The target is a GTP-binding protein-like protein from Megamimivirinae, possibly a single domain of it.

Target sequence: MNVDSTMINRIKNLNPKLFVTEIVDNNMTFTPEQDDGHIEYKRTLADCSNKKAEKYATQMRWRITENVRNQCATYFIGVDDDGTVVGLTEDEIIDCVKRFIDIASTISASITGIQLIHINSMLIIKIGVKIKKIYDNYLVEFGEKF

The starting design is a helical minibinder of 78 residues: DDERRELVREFLVKLLFSKEAVRNDTSKENFKYANRRNKRVDKELDRAFKEGLINREDYRKLKNMIKIFIKYIEKKLQ

Folding the sequences together gives this model.
Amino acid sequence: MNVDSTMINRIKNLNPKLFVTEIVDNNMTFTPEQDDGHIEYKRTLADCSNKKAEKYATQMRWRITENVRNQCATYFIGVDDDGTVVGLTEDEIIDCVKRFIDIASTISASITGIQLIHINSMLIIKIGVKIKKIYDNYLVEFGEKF
Amino acid sequence: DDERRELVREFLVKLLFSKEAVRNDTSKENFKYANRRNKRVDKELDRAFKEGLINREDYRKLKNMIKIFIKYIEKKLQ
């Protein structure tokens, strides 16, 4: 399946600052999600309640701070926890991105980019997210003693 | 010297972030996240000291902080 520039435009209509790319990778596979690290799988965010959004914001904050030096996390949406690629419809992708923007905003995190990935007949999204603020204040409070 | 200070900073930020996170959200789920983080940091701290990346004084301070915090978290998870 060829890259569909219409989906990129639809995502950019949600936020023109988003950096969106689209690729085909029929050989991409996923191992089961690890509890540790900065990578999170979600089957979908399209039916995410406000209560779930608060829980996901907490989870996102933990994923981002897993590596203090990089302070970024990677989400694959359209993938189950066991690594099974489920895929998303085009409308589900738009809903997922809307929800992801809301969740990231609740923790003042910035989306670094969105990649649409075609895996055979299925479509998933890869979203990068980071926190701009560094916890330098903790170092000032304790650095005098270290 | 600068690399040593940066590594100590990274350990400290991880521990303090975990402490603040569980102070602001006392759910059992959040304590499980903190426990996992602290045990991993504990192992990384031992490795960094064995490899000579941090000095003994910094190691003892960070180790004491993490031991107290792990004990607190595990008591809350029981």

The site includes a target helix bearing Lys55, Trp62, Thr65 and Glu66, the following loop with Val68 and Arg69, and a largely hydrophobic stretch from Tyr135 to Phe146. Every structure here, like every gain, loss or neutral effect, is computed rather than measured.

Say we engineer E29Y and N30S into the binder. Is the prediction a gain, a loss or no real change in binding? A large gain. In the binder's second helix, Glu29 forms a salt bridge with target Lys55, whereas Tyr29 lies against Lys55 and Thr58. Binder Ser30 keeps the asparagine's hydrogen bond to target Trp62 with a shorter side chain. Added packing may help, but the whole pose shifts, and neither change can be credited alone. Both are carried forward in the running best.

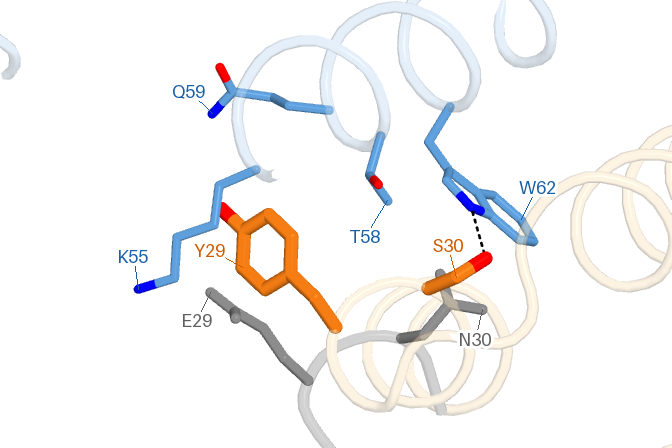
E29Y and N30S near target Lys55, Thr58 and Trp62, with old side chains gray, new ones orange and target residues blue. Throughout, dashed lines are the polar contacts of just the one model drawn; a bond that most other predictions lack is treated as absent in the text.

Are E10D and V13L expected to improve or worsen binding? They improve it. In the binder's first helix, Glu10 has no stable partner in the current pose, while Asp10 meets target Val68 and pairs with the positive Arg69. Binder Leu13 keeps the valine's contact with target Val68 but not those with Tyr138 and Phe142. The salt bridge is a plausible contributor, though it is not tested alone. Both changes stay.

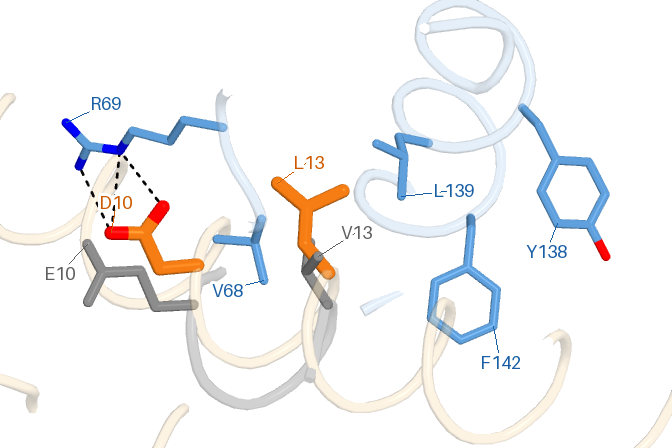
E10D and V13L with target Val68, Arg69, Tyr138 and Phe142.

Is the S30Y, Y33W variant predicted to bind better or worse than the running best? Much worse. Binder Tyr30 rests against target Thr58 and Trp62 but gives up the serine's hydrogen bond. One turn along, binder Trp33 touches target Thr58, Gln59 and Trp62, just as Tyr33 does. Two enlarged side chains may crowd this patch.

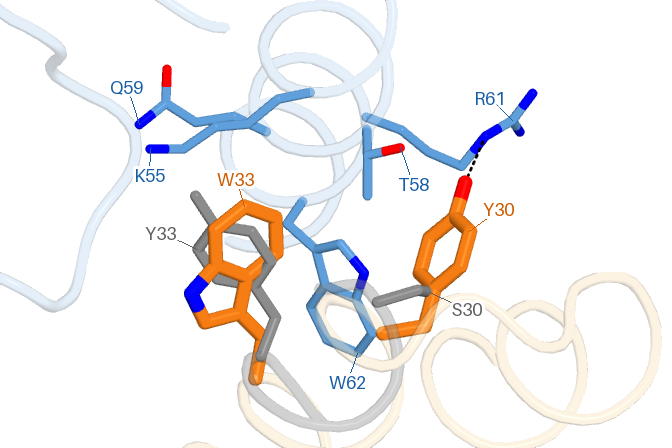
S30Y and Y33W beside target Thr58, Gln59 and Trp62.

Suppose we introduce F17T and S30I. Gain, loss or no real change in modelled binding? A loss. Phe17, in the binder's first helix, spans target Thr65, Val68, Gln71 and Tyr135, while the smaller threonine reaches only Thr65 and Tyr135. Binder Ile30 replaces the hydrogen bond to target Trp62 with nonpolar contact there and at Thr58. Either change could be costly.

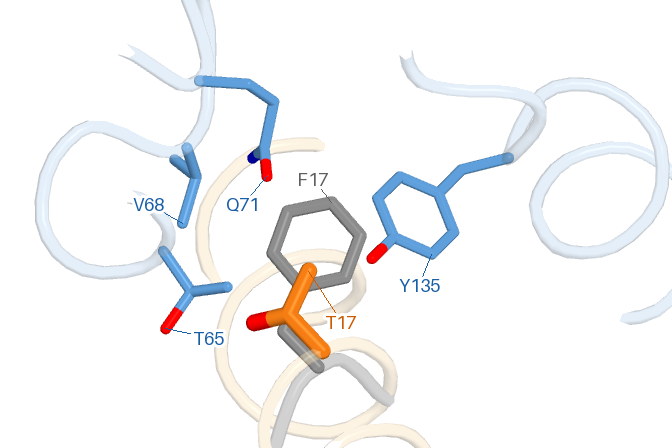
F17T among target Thr65, Val68, Gln71 and Tyr135.

Can you tell whether S30V with Y33I improves or worsens predicted binding? It worsens it greatly. Binder Val30 lacks the serine's hydrogen bond and only grazes target Thr58 and Trp62. Binder Ile33 holds target Trp62 but loses Thr58 and Gln59. These branched aliphatic side chains seem to cover the target helix poorly.

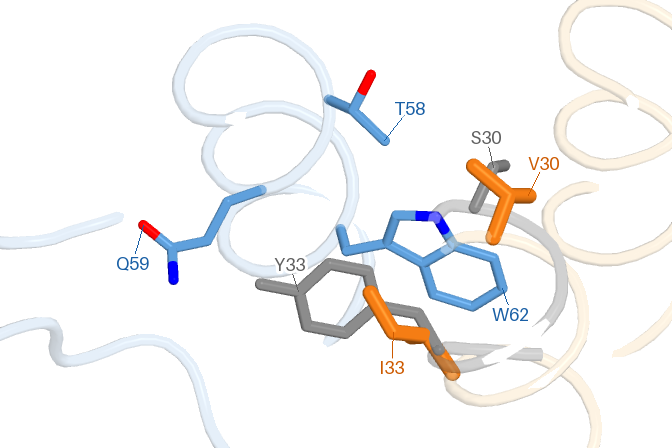
S30V and Y33I facing target Thr58, Gln59 and Trp62.

Should we expect the K14Y, Y33H variant to bind better or worse than the running best? Worse. Lys14, in the binder's first helix, leans on target Val68, which Tyr14 hardly reaches. Binder His33 retains only target Trp62 from the tyrosine's partners, and binder Arg37 loses its hydrogen bond to the Trp62 backbone. The smaller ring may leave this patch less well supported.

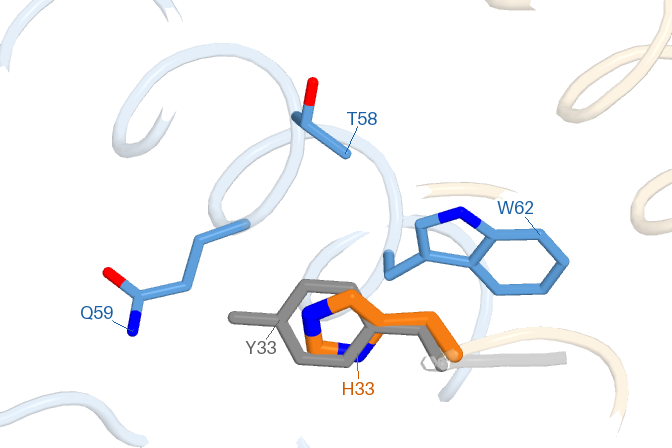
Y33H next to target Thr58, Gln59 and Trp62.

Say we make S30H and K61V. Does computed binding show a gain, a loss or no real change? A large loss. Binder His30 still hydrogen-bonds to target Trp62 and also meets Thr58, so keeping that bond does not guarantee success, and small size may matter too. In the binder's third helix, Val61 gives up the lysine's packing against target Phe146, another possible cause.

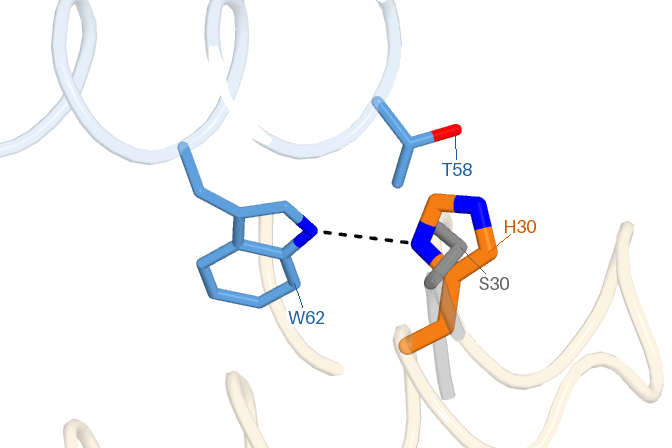
S30H with target Thr58 and Trp62.

Do L13N and Y33R improve or worsen modelled binding? They worsen it. Binder Asn13 touches target Val68 as leucine does, but sets a polar amide against a nonpolar side chain. Binder Arg33 keeps target Trp62, loses Thr58 and Gln59, and approaches target Arg63, where the like charges probably repel.

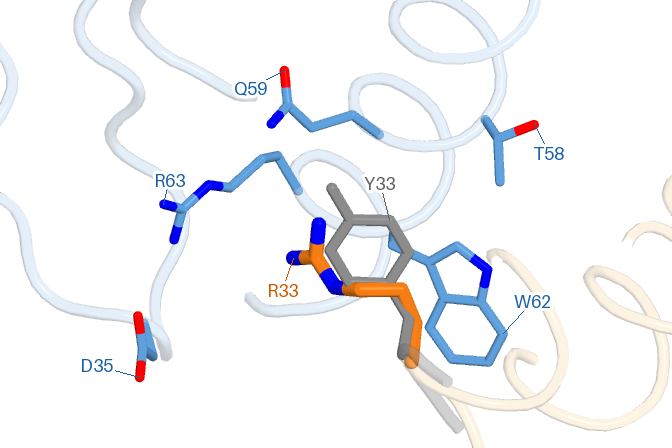
Y33R near target Thr58, Gln59, Trp62 and Arg63.

Imagine ordering the L13H, R40Y variant. Is it predicted to bind better or worse than the running best? Much worse. Binder His13 adds target Tyr135 and Leu139 to the leucine's contact with Val68. However, Arg40 in the binder's second helix forms salt bridges with target Asp36 and Glu66, and Tyr40 finds no lasting partner. Losing those charge pairs may outweigh the extra contacts, which come from a more polar side chain.

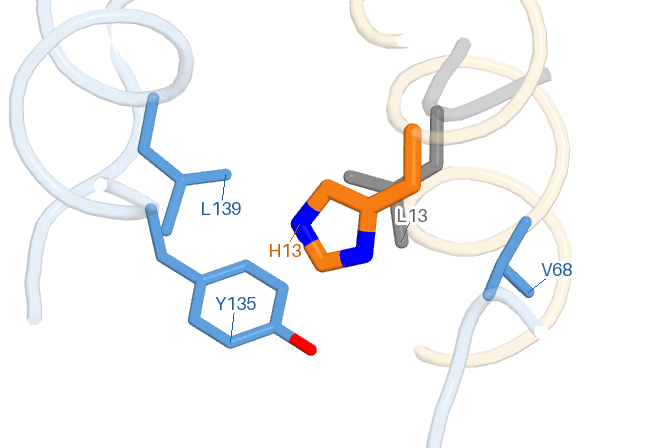
L13H among target Val68, Tyr135 and Leu139.

Suppose the binder carries E6L and F17K. Gain, loss or no real change in expected binding? A loss. Position 6, early in the binder's first helix, only brushes target Arg69 with either residue. Binder Lys17 keeps target Gln71 but loses Thr65, Val68 and Tyr135, suggesting that a flexible, charged chain is a poor substitute for the ring.

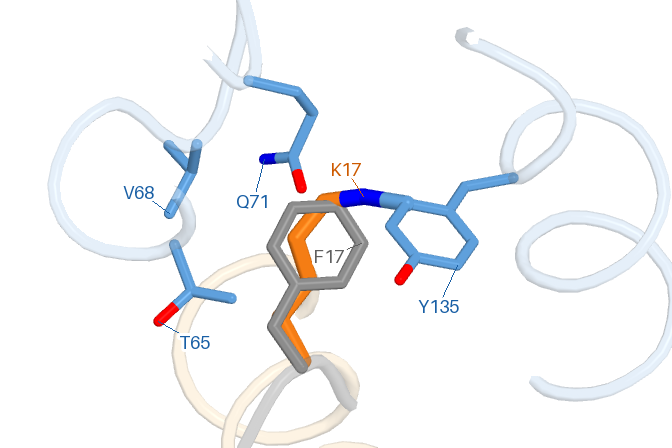
F17K with target Thr65, Val68, Gln71 and Tyr135.

Can you tell whether Y29L improves or worsens computed binding? It improves it. In the running best, binder Tyr29 contacts only target Lys55, while Leu29 fits against both Lys55 and Thr58. A compact hydrophobic group probably suits the lysine's carbon chain and the threonine's methyl. Binder Arg36 also gains a salt bridge with target Asp35. Binder Leu16 loses target Tyr135, as in many poorer variants, so that contact appears dispensable. Leu29 is carried forward.

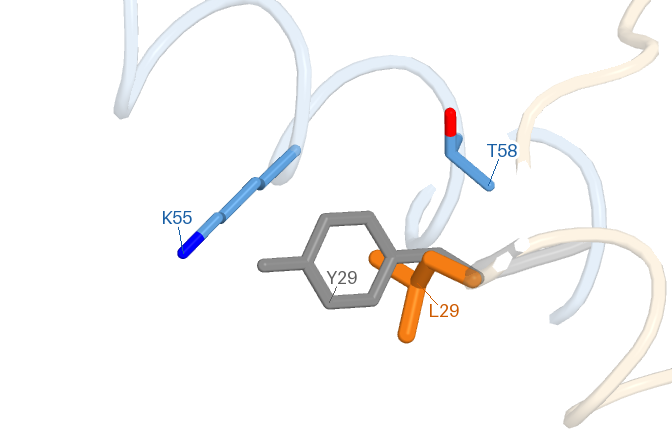
Y29L beside target Lys55 and Thr58.

Is the D25Y, R37L variant expected to bind better or worse than the running best? Much worse. Asp25, in a binder loop, hydrogen-bonds to target Thr58. Arg37, in the binder's second helix, lies against and hydrogen-bonds to target Trp62 and Thr65, and pairs with Glu66. Leucine cannot supply those polar bonds, a likely cost, but the variant cannot be placed reliably on the target, so its contacts are unknown.

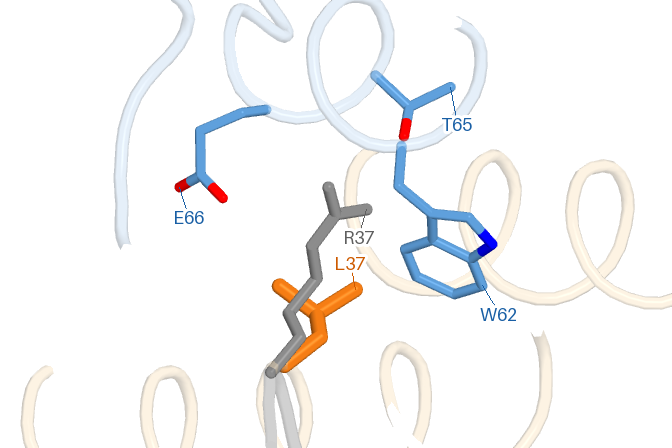
R37L, laid onto the earlier design's pose, with target Trp62, Thr65 and Glu66.

Say we introduce N24K. Is the prediction a gain, a loss or no real change? No real change. At the end of the binder's first helix, asparagine and lysine both rest against target Arg61, and the added charge has no evident effect. The running best keeps Asn24.

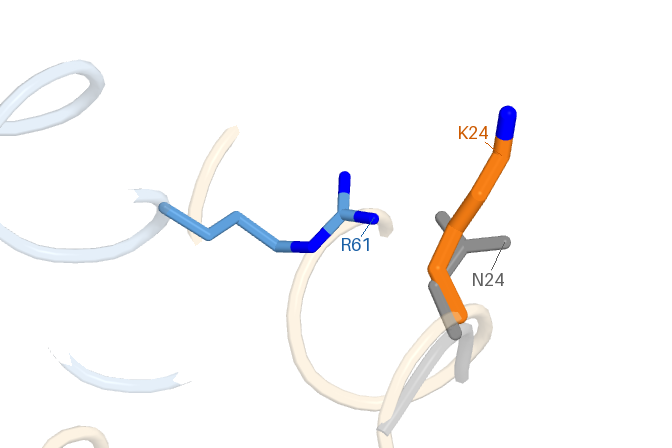
N24K next to target Arg61.

Do E6L, R9N, S27T and R40Q together improve or worsen predicted binding? They worsen it. In the binder's first helix, Asn9 loses the arginine's salt bridge with target Asp136 and most of its contact with Leu139. Binder Gln40 offers a hydrogen bond to target Asp36 in place of salt bridges with Asp36 and Glu66. Binder position 6 and loop position 27 remain marginal, so the lost charges are the likeliest explanation.

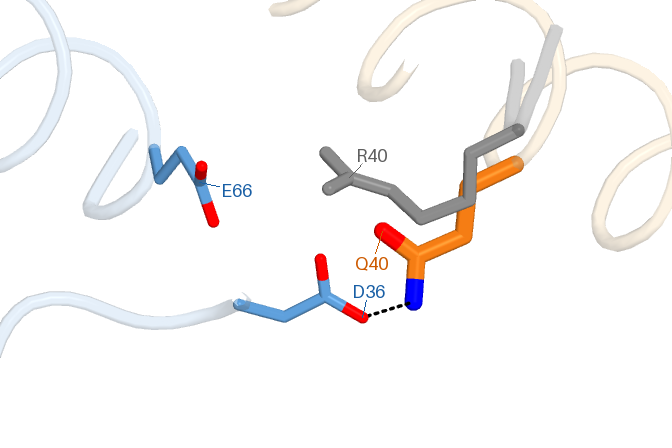
R40Q facing target Asp36 and Glu66.

Does the K61R variant bind better or worse than the running best, as modelled? Neither; it is about the same. Binder Arg61 preserves the lysine's packing against target Phe146 and adds a hydrogen bond to the backbone of target Lys145. That bond brings no clear benefit, and the change is not kept.

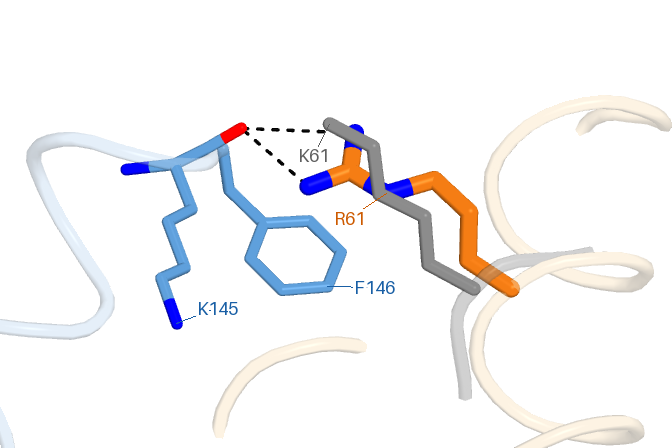
K61R with target Lys145 and Phe146.

Suppose we make E6Y. Gain, loss or no real change in computed binding? No real change. Binder Tyr6, like the glutamate, only skims target Arg69, presumably leaving the ring little to do. The running best stands.

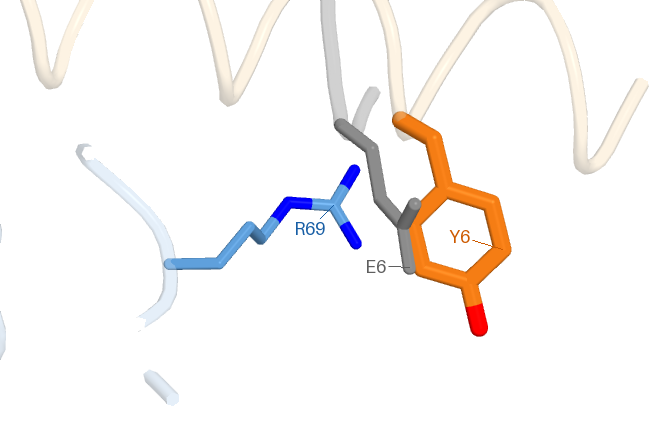
E6Y near target Arg69.

Can you tell whether K14Y, F17Y, N24K and N64R improve or worsen predicted binding? They improve it. Binder Tyr17 keeps target Gln71 and trades Thr65, Val68 and Tyr135 for packing against Ile134 and a hydrogen bond to its backbone. Binder Leu16 and Glu20 also reach Ile134. Binder Tyr14 largely lets go of target Val68, binder Lys24 stays on target Arg61, and position 64 in the binder's third helix has no stable partner before or after. A ring with a hydroxyl at position 17 is an appealing explanation, but no variant isolates it. All four changes are kept.

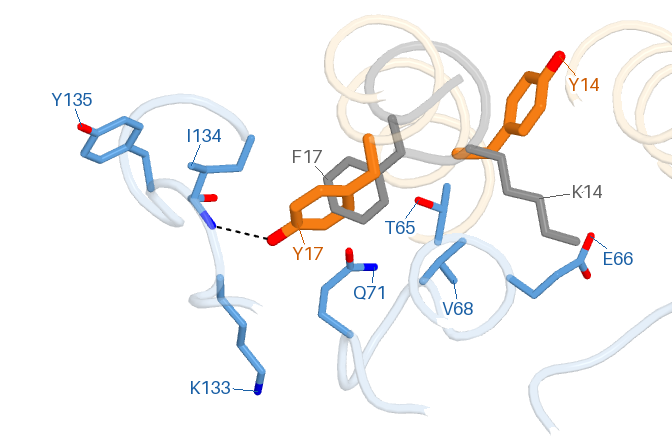
F17Y and K14Y with target Val68, Gln71, Ile134 and Tyr135.

This variant is the best overall and is predicted to bind far better than the start, from which it differs by E10D, V13L, K14Y, F17Y, N24K, E29L, N30S and N64R.

Final sequence: DDERRELVRDFLLYLLYSKEAVRKDTSKLSFKYANRRNKRVDKELDRAFKEGLINREDYRKLKRMIKIFIKYIEKKLQ

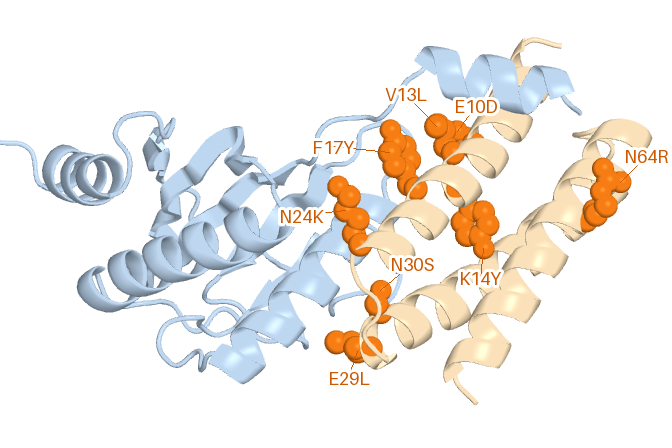
The final complex, with the target pale blue, the binder pale orange and side chains that differ from the start as orange spheres.

The predictions favor a binder that surrounds target Trp62 with a small hydrogen-bonding serine at position 30, a tyrosine at 33 and an arginine at 37, while a leucine at 29 covers target Lys55 and Thr58. They favor complementary charges, with binder Arg37 and Arg40 facing the target's acidic Glu66 and Asp36 patch, and binder Asp10 facing target Arg69. Along the binder's first helix they favor leucine at 13 against target Val68 and an aromatic ring at 17, with tyrosine reaching target Ile134. Either lysine or arginine at binder position 61 serves against target Phe146.

They disfavor larger residues at binder position 30, the replacements tried for Tyr33, polar residues at 13, loss of the ring at 17, and removal of the arginines at 9, 37 and 40. Most of these preferences are inferred from combined changes, and the advantage of leucine over tyrosine at 29 is the only predicted gain traced to a single change.